# Changing a minibinder against L-2-amino-thiazoline-4-carboxylic acid hydrolase

The target is a bacterial enzyme, L-2-amino-thiazoline-4-carboxylic acid hydrolase. The site is mostly helical, with hydrophobic side chains set among lysines and arginines. The binder is a helical miniprotein of 63 residues.

Target sequence: MNEEELASRHIWVPKVRAAVKDRALWLLYLYRSFSEILPAQEVEARMRAAIRQFGARKGRNDAAGFNADKWADNHRNKGSADVFDSNQVRGTGHYEQQMQICPLVDLWREEGCSAVEVSLLCDIAMEGDRGRAEYHGLKMELPATLADGASCCRLIVTDPTA

Starting binder: GKSLMEKVLDYLLDSFLMDLAEDFVAAIINKGHSESSIRAIVEDLIEKNKGTSVAKELEEILQ

A model of the two together, with the target as the first chain:
């Protein structure tokens, strides 16, 4: 990576991370607001459903024949790999991204959320990726997260016929 | 002052135009990080969004 690329990323990565933190803050406030008047299980279920719909919408905008390889390409080419400081491991019909930074988790911890709340909000937010994967018939697994104390978030995407 | 990249990205993010912000960042990654590359990317965004308020705002930023 040359000096021009480094200087550019030094500027745009923090700006995008700040925007992701704003999303995390909205999610937190909506969760807490509705939890004042609805049972916690109902709030969680409704938020998961809403964010799953958001994920499906992203799926509809993905390229035709979207699969694990295209997921890996999009993560890098759309800038998310820089924002989440991701390592990528690619195989035939199989992809793992290892996100070393999560601006959402960072924002929730900065706001003083408990470990339980951070874990819950992270899992609710992952409904977006679950909805995107479901739209394309891809298998998604999340065996480790920063929210639960791992050194990175491991998101695994597998083609159905790999 | 702010560079062209900063002005455009600030506008897109502050306006909640997240799909366009992603497209803008993706274009920088794939086409180049120089001021001339970024200007060309903004001109392409203006053309693709011709007739909208987004195109008008981007044109103003290029001035």
């Amino acid at each position: 990576m040359n000096e021009e690329e480094l200087a550019s990323r030094h500027i745009w990565v923090p700006k995008v991370r700040a925007a992701v933190k704003d999303r995390a803050l909205w999610l937190l406030y909506l969760y807490r607001s509705f939890s004042e008047i609805l049972p916690a299980q109902e709030v969680e279920a409704r938020m998961r459903a809403a964010i799953r719909q958001f994920g499906a919408r992203k799926g509809r905008n993905d390229a035709a024949g979207f699969n694990a390889d295209k997921w890996a390409d999009n993560h890098r080419n759309k800038g998310s790999a820089d924002v989440f400081d991701s390592n990528q491991v690619r195989g035939t019909g199989h992809y793992e991204q290892q996100m070393q930074i999560c601006p959402l988790v960072d924002l929730w911890r900065e706001e003083g959320c408990s470990a339980v709340e951070v874990s819950l909000l992270c899992d609710i937010a992952m409904e977006g990726d679950r909805g995107r994967a479901e739209y394309h018939g891809l298998k998604m697994e999340l065996p480790a997260t920063l929210a639960d104390g791992a050194s990175c978030c491991r998101l695994i995407v597998t083609d159905p016929t790999a | 002052g702010k560079s062209l990249m900063e002005k455009v990205l600030d506008y897109l993010l502050d306006s909640f135009l997240m799909d366009l912000a992603e497209d803008f960042v993706a274009a920088i990654i794939n086409k180049g990080h120089s001021e001339s590359s970024i200007r060309a990317i903004v001109e392409d965004l203006i053309e693709k969004n011709k007739g909208t308020s987004v195109a008008k705002e981007l044109e103003e930023i290029l001035q």

All structures and binding effects here are computed, not measured.

At the start, binder helix 1 lays M5, E6, L9 and L13 along target S8, I11, W12 and K15, while binder D10 pairs with that lysine. From helix 2, binder V25 and I29 meet target W12, and binder D19 and D23 form salt bridges with target R57 and K78, respectively. Each variant is built on and compared with the template, meaning the best design so far. All changes are in the binder.

## M18->K/E22->Q

With M18->K/E22->Q, the binder is predicted to grip the target far worse. In helix 2, M18 grazes target A19 and R23, and its replacement puts a positive charge near target R23 and K58. Binder position 22 only brushes target K78 before and after, while binder D19 loses its bridge to target R57. Repulsion is a plausible cause, though the two changes are not separated.

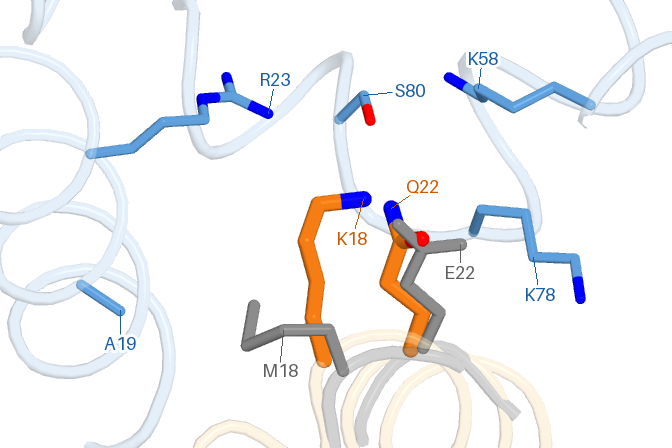
M18->K/E22->Q near target A19, R23, K58 and K78, with old side chains gray, new ones orange and target residues blue. Only one of the repeated predictions is pictured each time, with dashes for its possible hydrogen bonds; only those that persist from model to model count as bonds in the text.

## E6->D/D10->E

The computed affinity of E6->D/D10->E comes out far behind the template's. Binder E6 originally rests against target I11 and K15, and binder D10 pairs with K15. The variant cannot be placed reliably on the target, so its contacts are unknown. Both changes preserve charge, which suggests that side-chain length matters along this part of helix 1.

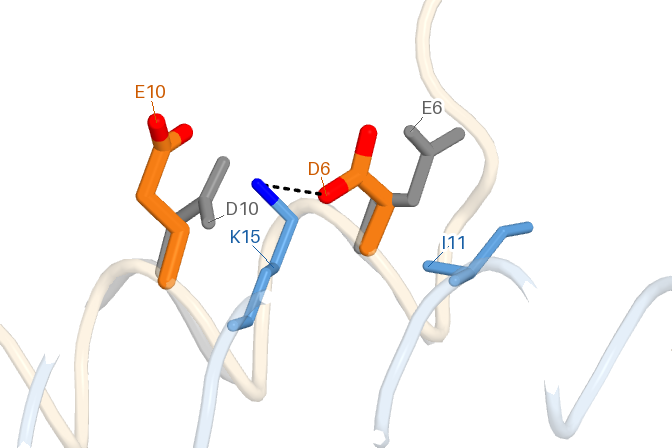
E6->D/D10->E beside target I11 and K15.

## L9->R/E22->Q

In the L9->R/E22->Q variant, predicted binding is much weaker than in the template. Binder L9 lies against target W12 and K15, whereas E22 is marginal to the interface. No dependable bound arrangement emerges afterward. Arginine probably fits poorly in a hydrophobic spot beside a lysine, but a share for E22->Q cannot be excluded.

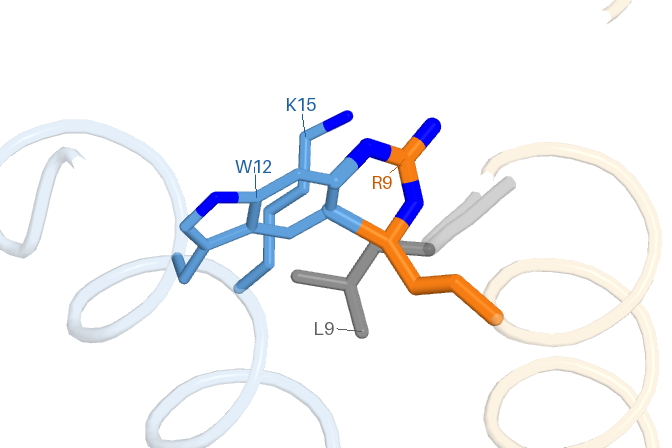
L9->R beside target W12 and K15.

## I29->K

Modeled here is I29->K, and it appears to leave binding about the same. This helix 2 position gives up target W12, settles against target N77 and forms a salt bridge with target D82. Elsewhere, binder L13 gains target V16 and the bridge from binder D19 to target R57 disappears. Gains and losses may cancel, and the template keeps I29.

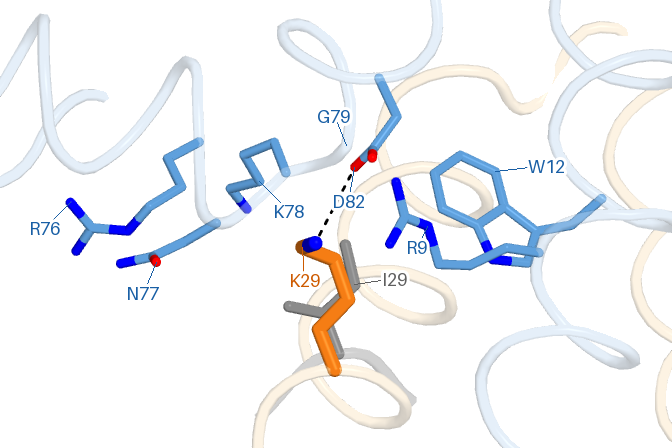
I29->K among target W12, N77, K78 and D82.

## L9->M/N30->R

With L9->M/N30->R, the modeled grip on the target is worse. Methionine retains leucine's contact with target W12 but not with K15. Binder N30 skims target N77, while arginine finds no lasting partner. Binder M5 also loses target S8, and binder H33 loses its contact with target E5 and its hydrogen bond to S8. That end of the interface seems to loosen, through either change or both.

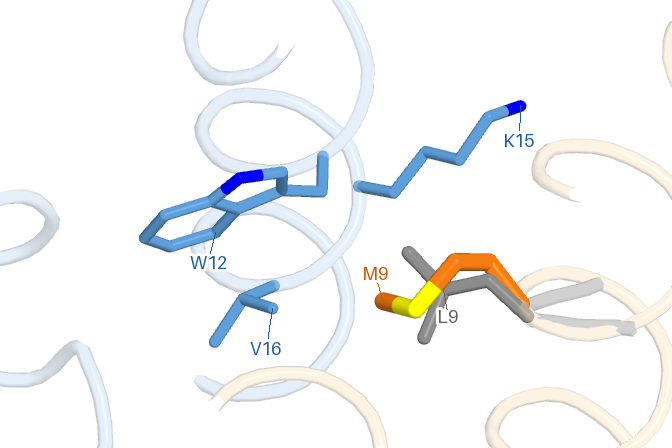
L9->M beside target W12, K15 and V16.

## E22->Y

Set against the template, the predicted affinity of E22->Y comes out about even. The glutamate's faint contact with target K78 gives way to a hydrogen bond from tyrosine to target R23, while binder D19 loses its bridge to target R57. This looks like an exchange of one polar interaction for another, and it is not carried forward.

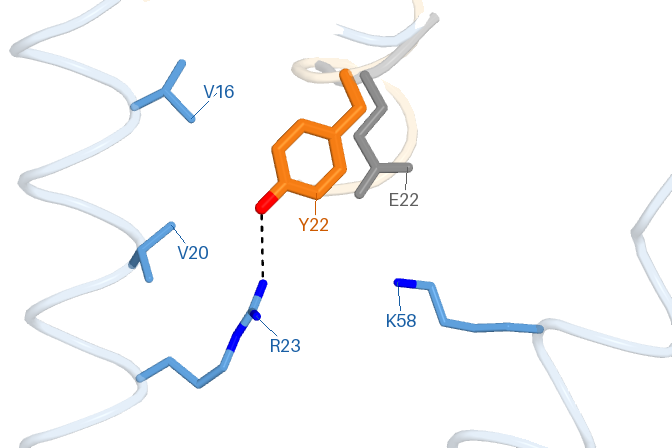
E22->Y among target V16, V20, R23 and K58.

## D10->E

In the D10->E variant, the computed association with the target is weaker than the template's. Glutamate keeps the salt bridge to target K15 and also lies against that side chain, so the contacts do not explain the decline. One possibility is that the longer, more flexible acid costs more to hold in place.

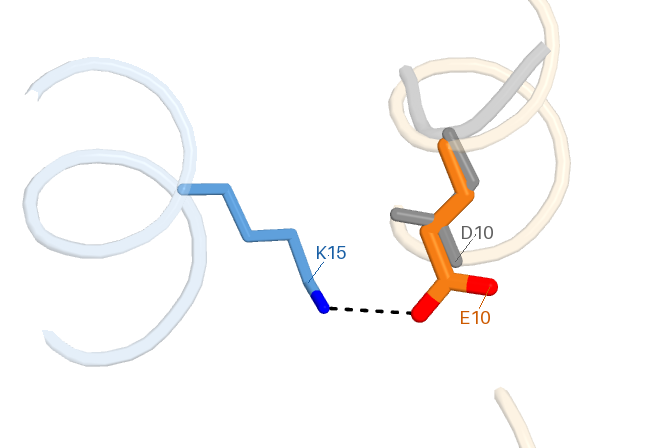
D10->E beside target K15.

## D19->F

The change modeled is D19->F, and it appears to impair binding. On helix 2, the aspartate's salt bridge to target R57 becomes a contact between that arginine and an aromatic ring. Binder D10 also adds packing against target K15. A ring can sit favorably on arginine, but an acid may suit these basic surroundings better.

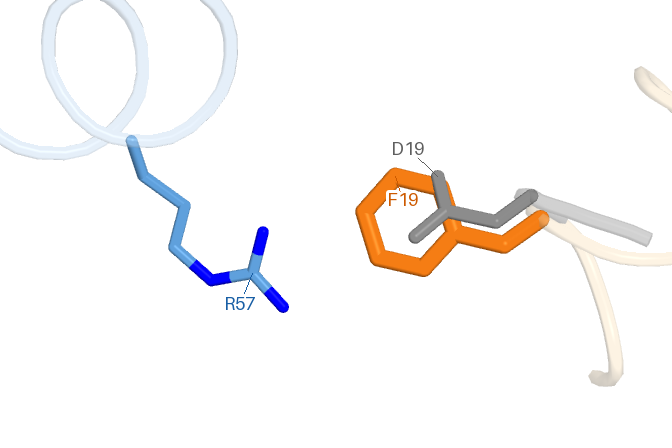
D19->F beside target R57.

## D19->W

With D19->W, the binder is expected to hold the target less well. Tryptophan replaces the salt bridge with packing against target F54 and R57, so a broader contact does not rescue an aromatic here. The bridge also vanishes in I29->K and E22->Y without a net penalty, which suggests that bulk or the missing negative charge contributes.

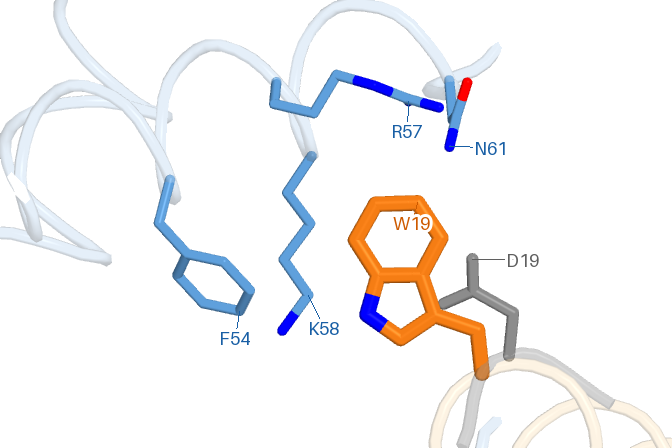
D19->W among target F54, R57, K58 and N61.

## M5->L

The predicted affinity of M5->L comes out ahead of the template's. Near the start of helix 1, leucine meets the same target residues as methionine: S8, I11 and W12. Binder D10 adds packing against target K15, and binder D19 loses its bridge to target R57. Leucine is branched and less flexible, so it may fill this patch at a smaller cost in freedom of motion. This variant becomes the template.

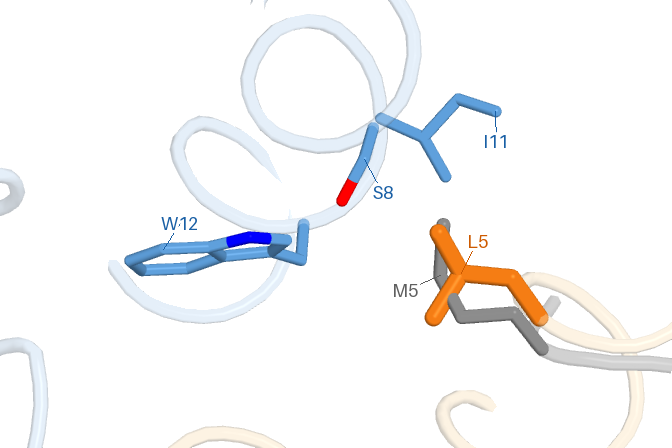
M5->L beside target S8, I11 and W12.

## L20->P/L45->M

In the L20->P/L45->M variant, modeled binding is about as strong as in the template. These positions, in helices 2 and 3, have no persistent target contact before or after, which fits the outcome. Proline usually strains a helix, so this does not show that folding is unaffected. Neither change is kept.

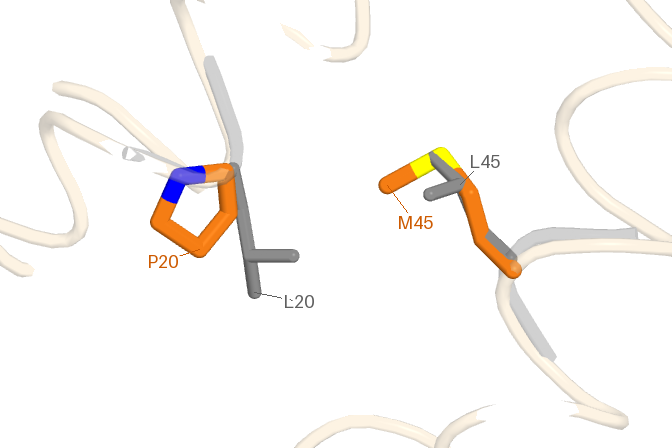
L20->P/L45->M, with no target residue near enough to draw.

## L5->V/F16->Y

When L5->V/F16->Y is modeled, it appears to weaken binding. Valine retains target I11 but loses S8 and W12. Binder F16, in a loop, lightly touches target W26, whereas tyrosine makes no sustained contact. Binder D10 also loses its packing against target K15. Valine may be too short to span the patch, although its effect is not isolated.

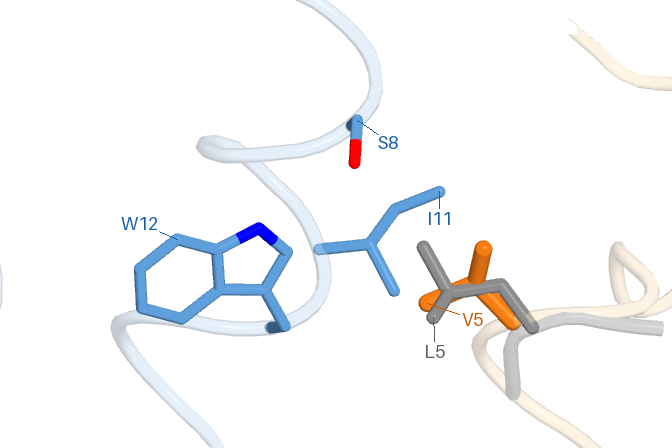
L5->V beside target S8, I11 and W12.

## I29->M

With I29->M, the predicted grip is far worse. In the current template, I29 touches target W12 and N77. Methionine keeps only W12, and binder E22 no longer rests on target K78. Lysine at position 29 reaches N77 and adds a salt bridge, so methionine may suffer from leaving that region with nothing in return.

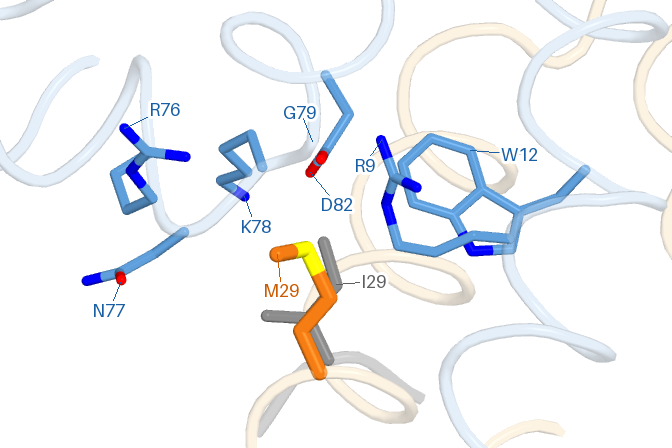
I29->M among target W12, N77, K78 and D82.

## L4->W

The computed affinity of L4->W falls far behind the template's. Neither side chain at this helix 1 position engages the target consistently. Binder L13 gains target V16, and binder E22 trades its contact with target K78 for a salt bridge to target K58. These shifts hint at an indirect effect but do not explain so large a drop.

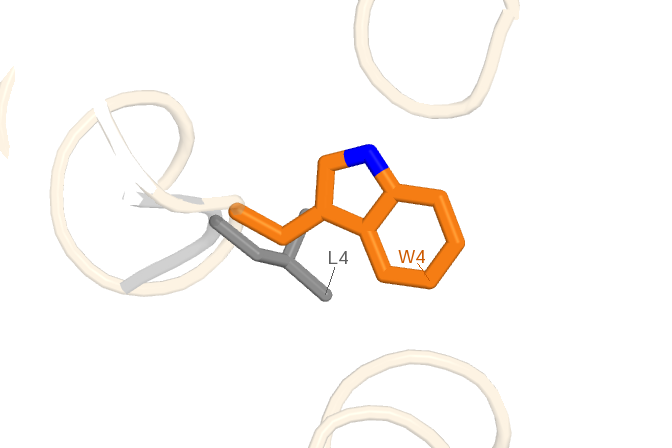
L4->W, with no target residue near enough to draw.

## V25->I/I29->K

In the V25->I/I29->K variant, predicted binding is stronger than in the template. Binder position 25 stays against target W12, now with a larger side chain. Binder K29 leaves W12, keeps target N77 and pairs with target D82, while binder L13 gains target V16. Isoleucine at 25 may make up for the packing that position 29 surrenders. However, I29->K alone comes out even on an earlier template and V25->I is untested alone, so the credit belongs to the pair. Both changes are kept.

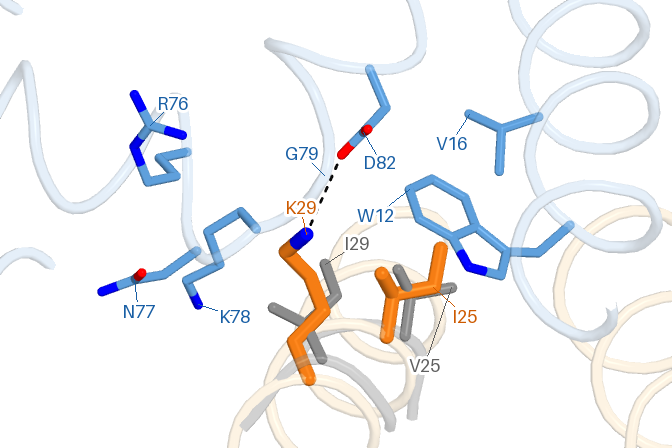
V25->I/I29->K among target W12, V16, N77 and D82.

## D10->Y

Modeling D10->Y suggests that it greatly impairs binding. Tyrosine lies against target K15 but cannot replace the aspartate's salt bridge. Binder L5, E6 and H33 also lose their packing against target S8, K15 and E5, respectively. Taken with D10->E, this suggests that the position needs both a negative charge and a short reach. The template keeps D10.

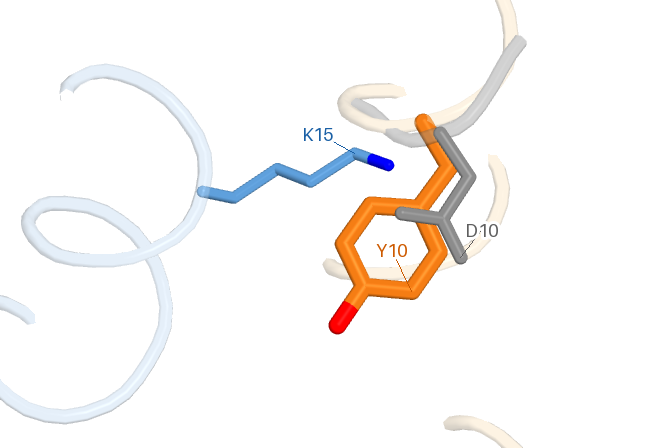
D10->Y beside target K15.

## M5->L/V25->I/I29->K

The best design overall carries M5->L/V25->I/I29->K. It is predicted to bind better than the starting binder, and its interface is modeled with confidence.

Final binder: GKSLLEKVLDYLLDSFLMDLAEDFIAAIKNKGHSESSIRAIVEDLIEKNKGTSVAKELEEILQ

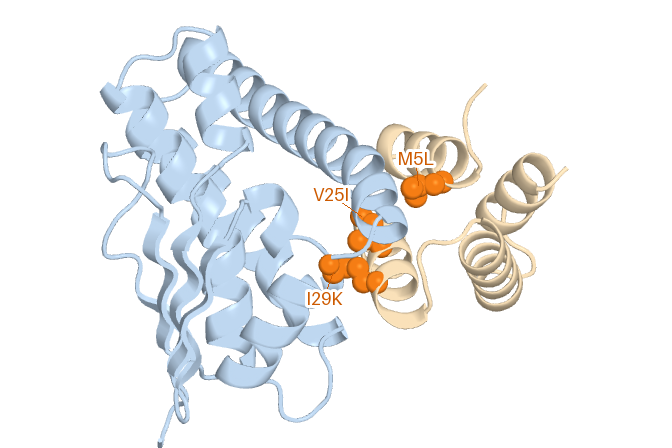
The whole final complex, with the target pale blue, the binder pale orange and the M5->L/V25->I/I29->K side chains as orange spheres.

The predictions favor an aliphatic face against the target helix that bears I11, W12 and V16. Binder L5 covers target S8 and I11 in the final model, binder L9 and I25 meet target W12, and binder L13 spans target K15, V16 and A19. Leucine is preferred to methionine at position 5.

Around that face, they favor complementary charges: a short acid at binder 10 for target K15, and lysine at binder 29, together with I25, for target D82. Binder E6 lies along target I11 and K15, and binder F16 meets target W26. Binder E22, D23 and A26 gather at target K78, while binder H33 hydrogen-bonds to target S8. Alternatives at binder 13, 23, 26 and 33 are untested.

The predictions argue against glutamate or tyrosine at binder 10, aromatics at 19, methionine at 29 and tryptophan at 4. Less firmly, since the evidence comes from paired changes, they also disfavor shortening position 5, replacing L9, or placing a positive charge at 18 beside the target's basic residues.